# Nanobody mutations against a DUF4325 domain-containing protein

The target is a DUF4325 domain-containing protein from Burkholderiales.

Target sequence: MVNIHIKDLVPSASSYADGEVIFKLISEKVAAGEDVVVSFKEIPATPSAFINSAFVRLLEVTSIQNIQQHLKIVDSTKFINDLIKSRLLFASTRH

Starting nanobody, numbered sequentially rather than by an antibody scheme: QVQLQESGGGLVQPGGSLRLSCAASGTGSSLELLGWYRQAPGKERELVASIVRNSTATLAESVEGRFTISRDNVKNTLYLQMNSLKPEDTAMYYCRDPIRGSWGQGTQVTVSS

All structures and changes in binding here are computed predictions, not laboratory measurements.

## E32W + S55E

What happens when the nanobody takes E32W in CDR1 and S55E in CDR2?

Predicted affinity is far lower than for the starting design, which remains the template for further mutations. Binder E32 forms a salt bridge with target K29, and S55 hydrogen-bonds to target K24. The candidate cannot be placed reliably. Losing the salt bridge is a plausible cause, but neither mutation is tested alone.

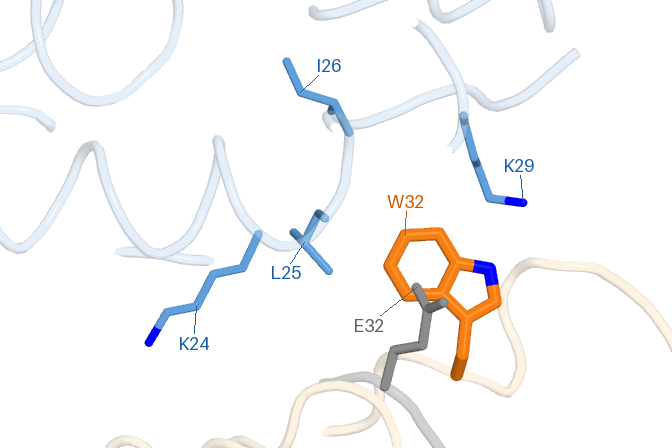
E32W beside target K24, L25, I26 and K29, with the old side chain gray, the new one orange and target residues blue. Only one of the repeated predictions is pictured each time, with dashes for its possible hydrogen bonds; the description keeps to bonds found in a majority of the models.

## T58Y + R96K

How does T58Y in CDR2 fare with R96K in CDR3?

The candidate is predicted to bind far worse, with no dependable docking position. In the template, T58 lies against target V10, P11 and V21 and hydrogen-bonds to D18, while binder R96 pairs with target D8. Tyrosine may be too bulky, or lysine may lack arginine's reach despite sharing its charge.

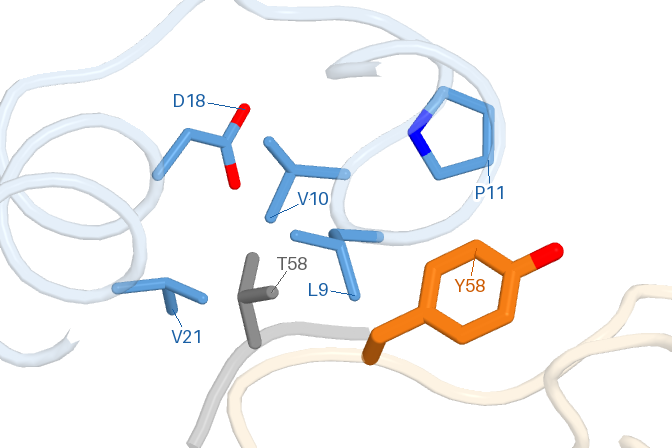
T58Y with target L9, V10, P11, D18 and V21.

## T56S + R100S

What do two serines, T56S in CDR2 and R100S in CDR3, do?

Predicted affinity is lower, and the binding geometry becomes uncertain. Binder T56 rests against target E20, V21 and K24 and hydrogen-bonds to that lysine, whereas binder R100 has no consistent partner. This points tentatively to the loss of threonine's methyl group.

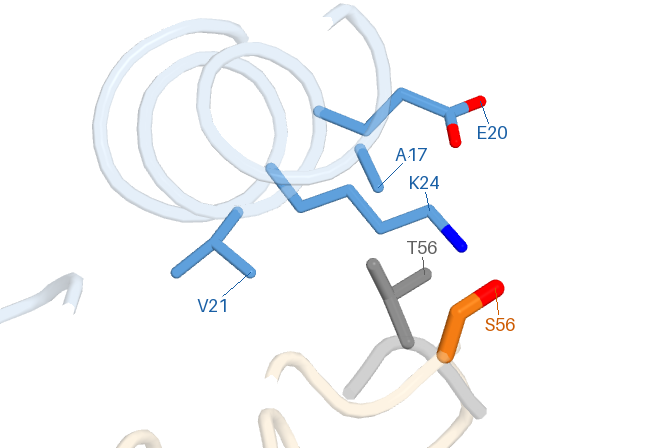
T56S laid onto the template's pose, with target A17, E20, V21 and K24.

## L59F

Does an aromatic ring from L59F in CDR2 matter?

Predicted affinity is about the same, so the template stays. Either side chain only grazes target P11, which may explain the tolerance. Meanwhile, target L25 trades its contact with binder V52 for one with I99.

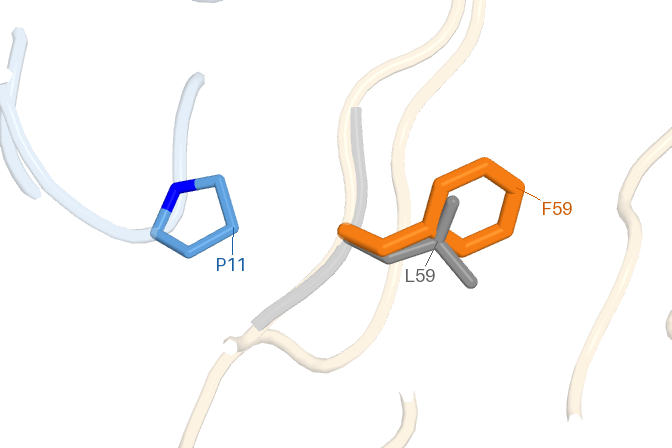
L59F near target P11.

## R96Y

What follows from R96Y in CDR3?

The candidate is predicted to bind far worse and finds no reliable placement. Tyrosine is neutral and cannot reproduce arginine's salt bridge with target D8. Since the lysine-containing candidate also fares badly, arginine's shape may matter as well as its charge.

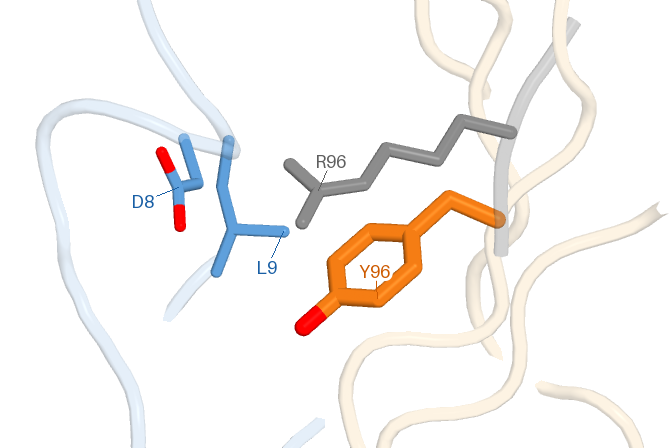
R96Y with target D8 and L9.

## T58S + L59Y

How do the CDR2 neighbors T58S + L59Y compare with the template?

Predicted affinity is essentially unchanged, and the pair is set aside. Serine keeps the hydrogen bond to target D18 but gives up packing with V10, P11 and V21. Binder Y59 only brushes target P11. Either the lost packing matters little or the mutations offset each other.

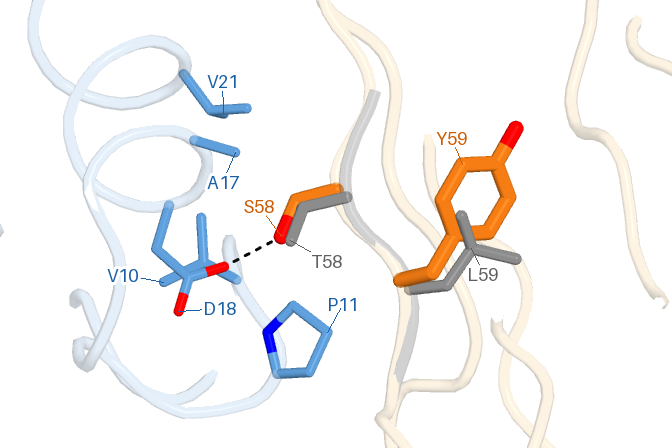
T58S + L59Y with target V10, P11, A17, D18 and V21.

## V52T + L59Y

What if L59Y comes with V52T, also in CDR2?

Predicted affinity is higher, and this candidate becomes the template. Threonine, shaped like valine but polar, keeps contact with target V21 and K24 while losing L25. Binder Y59 remains peripheral, T58 gains packing with target A17 and D18, and binder T56 loses its hydrogen bond. These mixed changes do not clearly explain the gain or assign it to either mutation.

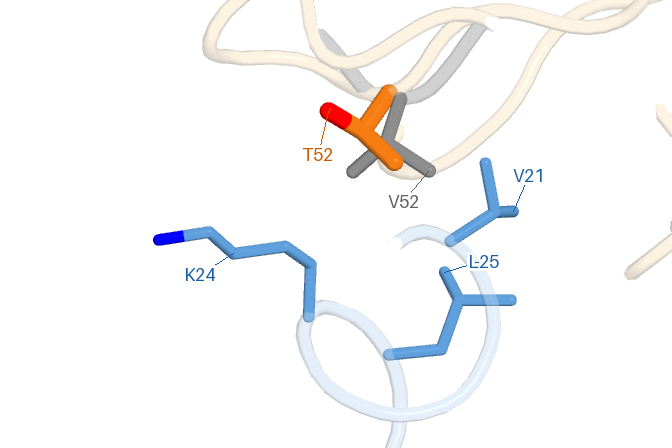
V52T with target V21, K24 and L25.

## T52V + N54D

What does T52V + N54D do, restoring valine and adding an acid to CDR2?

The candidate is predicted to bind better and becomes the template, carrying V52, D54 and Y59. Where binder N54 hardly reaches target K24, aspartate forms a salt bridge with it. Binder T56 regains its hydrogen bond to that lysine but loses packing with target V21. Valine keeps threonine's contacts, so charge pairing is the likelier explanation, though it is not isolated.

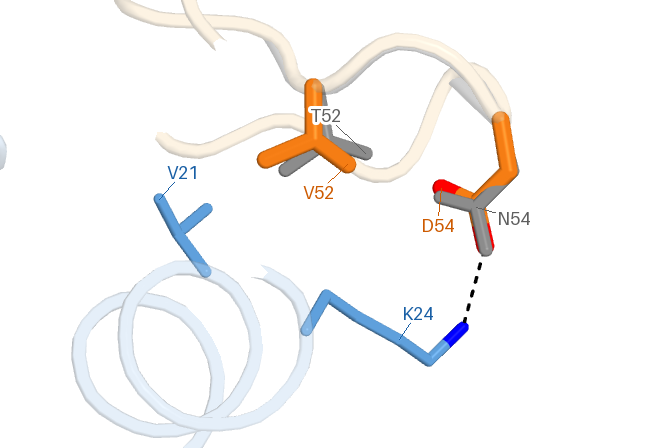
T52V + N54D with target V21 and K24.

## T56N + T58S

How does CDR2 respond to the polar substitutions T56N + T58S?

Predicted affinity is far lower. The hydrogen bonds to target K24 and D18 survive, but both binder positions lose their packing, and D54 loses its salt bridge. A new hydrogen bond from binder R53 to the backbone of target K24 apparently cannot compensate.

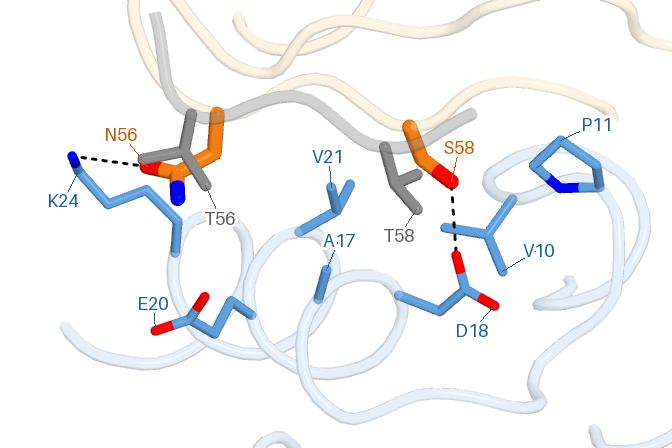
T56N + T58S with target V10, P11, A17, D18, E20, V21 and K24.

## T58A

What is the effect of T58A alone in CDR2?

The candidate is predicted to bind about as well, and the template keeps T58. Alanine loses the hydrogen bond to target D18 and only skims P11, A17, D18 and V21. Threonine's extensive contacts therefore seem to contribute little net benefit.

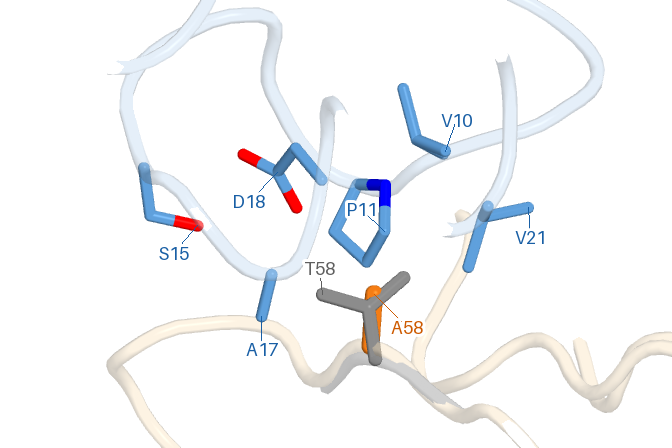
T58A with target V10, P11, S15, A17, D18 and V21.

## P98R

How does P98R in CDR3 fare?

Predicted affinity is far lower, and no trustworthy arrangement emerges. The template's proline sits against target L9. A long, charged arginine probably suits that hydrophobic spot poorly, and removing proline may also loosen the loop.

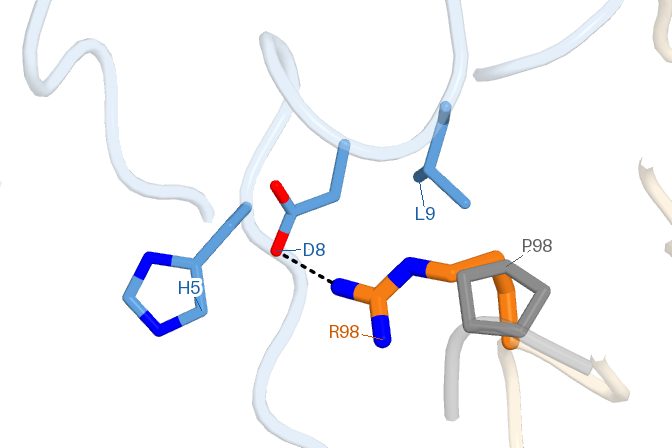
P98R with target H5, D8 and L9.

## A57T

What comes of A57T in CDR2?

The candidate is predicted to bind far worse. Alanine lightly touches target A17 and V21, while threonine makes no lasting contact. Binder D54 loses its salt bridge, and T58 loses packing with target A17 and D18, suggesting that the branched side chain disturbs the surrounding loop.

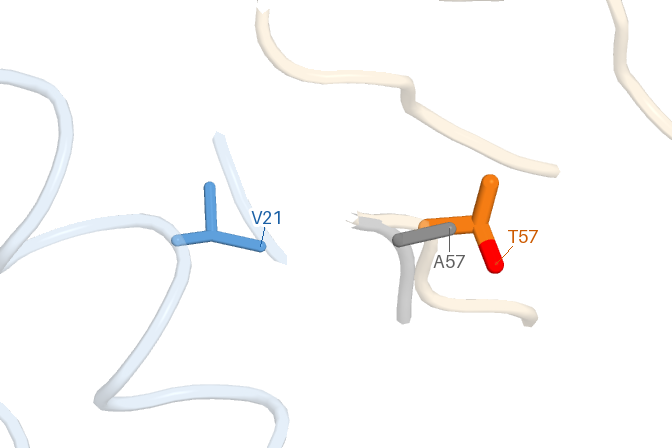
A57T near target V21.

## L33S + A57S

What happens with L33S in CDR1 and A57S in CDR2?

Predicted affinity is lower. Binder L33 nestles against target L9 and L25, but serine only grazes L9. Binder S57 keeps alanine's light contacts, yet D54 and T56 lose their salt bridge and hydrogen bond to target K24. Reduced hydrophobic packing and a CDR2 adjustment could both contribute.

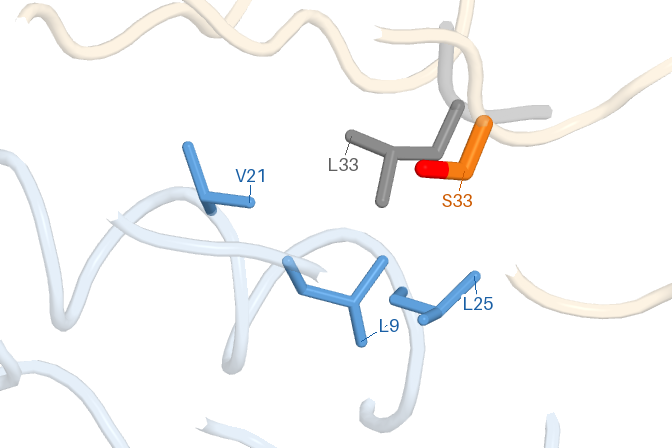
L33S with target L9, V21 and L25.

## L33T + Y59F

Where does L33T in CDR1 lead when joined by Y59F in CDR2?

The candidate is predicted to bind far worse. Threonine keeps contact with target L25 but loses L9, while phenylalanine stays at the edge of target P11. The nanobody shifts, gaining packing around target D8 and L9 but losing its T56 contacts. Leucine may help set the orientation, although Y59F could share responsibility.

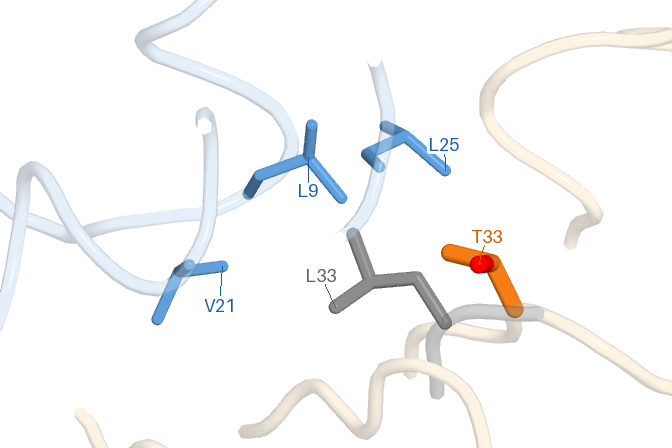
L33T with target L9, V21 and L25.

## T56S + T58S

What does removing two CDR2 methyl groups through T56S + T58S do?

Predicted affinity is far lower. Both serines keep their hydrogen bonds, and binder S56 lies against target E20 and K24. However, binder S58 retains packing only with target V10, and the binder's D54 salt bridge disappears. Because position 58 tolerates alanine, T56S or the combination is the more likely cause.

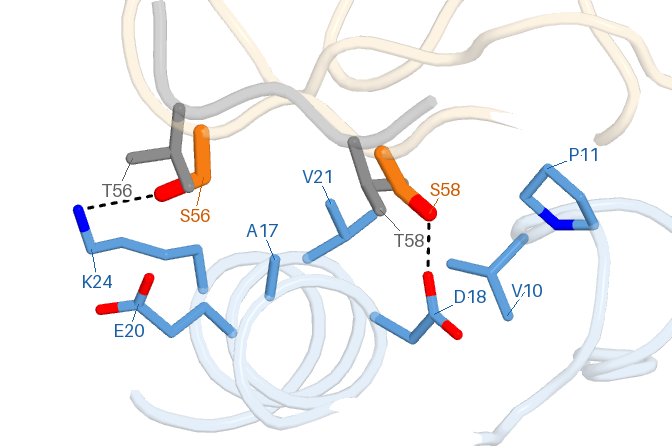
T56S + T58S with target V10, P11, A17, D18, E20, V21 and K24.

## I99L

Does I99L in CDR3 make a difference?

Predicted affinity stays about level, so the template keeps I99. Isoleucine has no consistent partner, and leucine makes only glancing contact with target I4, L9 and L25, presumably too little to matter.

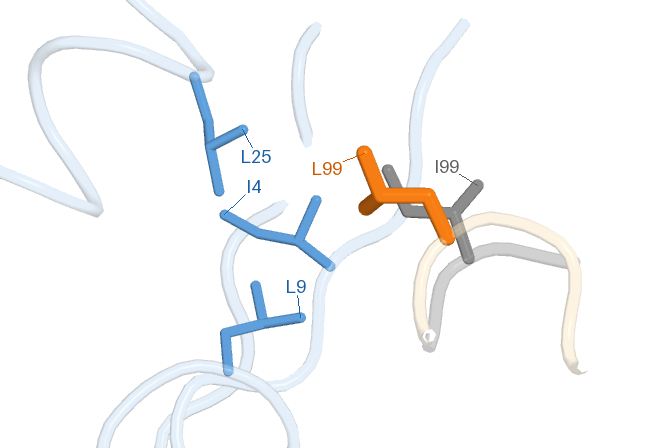
I99L with target I4, L9 and L25.

## L31I

Does L31I in CDR1 make a difference?

Predicted affinity is higher, and the candidate becomes the template. Neither residue makes steady contact with the target, so the contacts do not explain the gain. An indirect effect on the loop bearing binder E32 and L33 is possible.

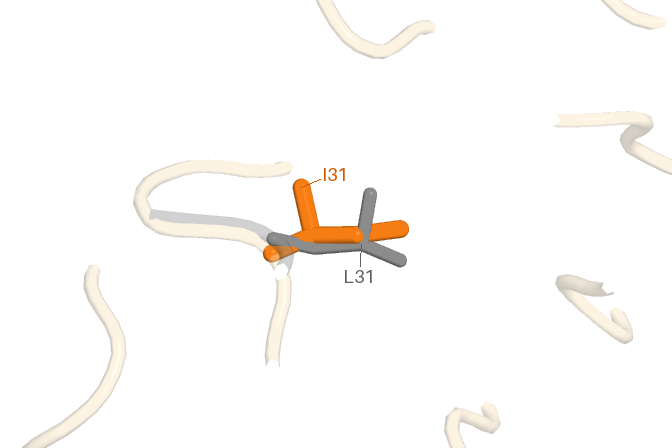
L31I, with no target residue close enough to be drawn.

## The resulting nanobody

The best design carries L31I + N54D + L59Y. It is predicted to bind far better than the start, with a confidently modelled interface.

Final sequence: QVQLQESGGGLVQPGGSLRLSCAASGTGSSIELLGWYRQAPGKERELVASIVRDSTATYAESVEGRFTISRDNVKNTLYLQMNSLKPEDTAMYYCRDPIRGSWGQGTQVTVSS

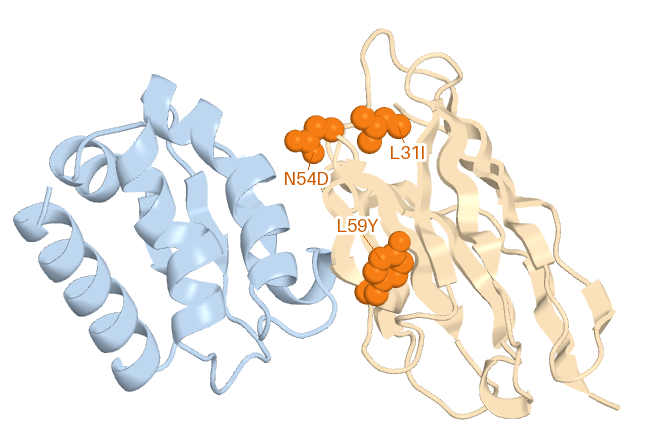
The whole final complex, with the target pale blue, the binder pale orange and side chains that differ from the start as orange spheres.

## What this target wants from a binder

The predictions favor hydrophobic cover for target L9, V10, P11, V21 and L25, supplied by binder L33, V52, P98 and framework L47 and A60. Around this patch they favor complementary charges: binder E32 for target K29, D54 for target K24, and R96 for target D8. Binder Y37 and S50 hydrogen-bond to the target backbone at D8 and L9, though neither is varied.

In CDR2, the predictions favor threonine at 56 and a small alanine at 57. Position 58 accepts threonine or alanine, and 59 accepts an aromatic ring. Away from direct contact, isoleucine is preferred to leucine at binder position 31.

The predictions argue against R96Y, P98R and A57T, and against changes that break the D54 salt bridge. Paired mutations suggest, less firmly, avoiding small polar residues at 33, replacement of T56, a bulky ring at 58 and loss of the acid at 32.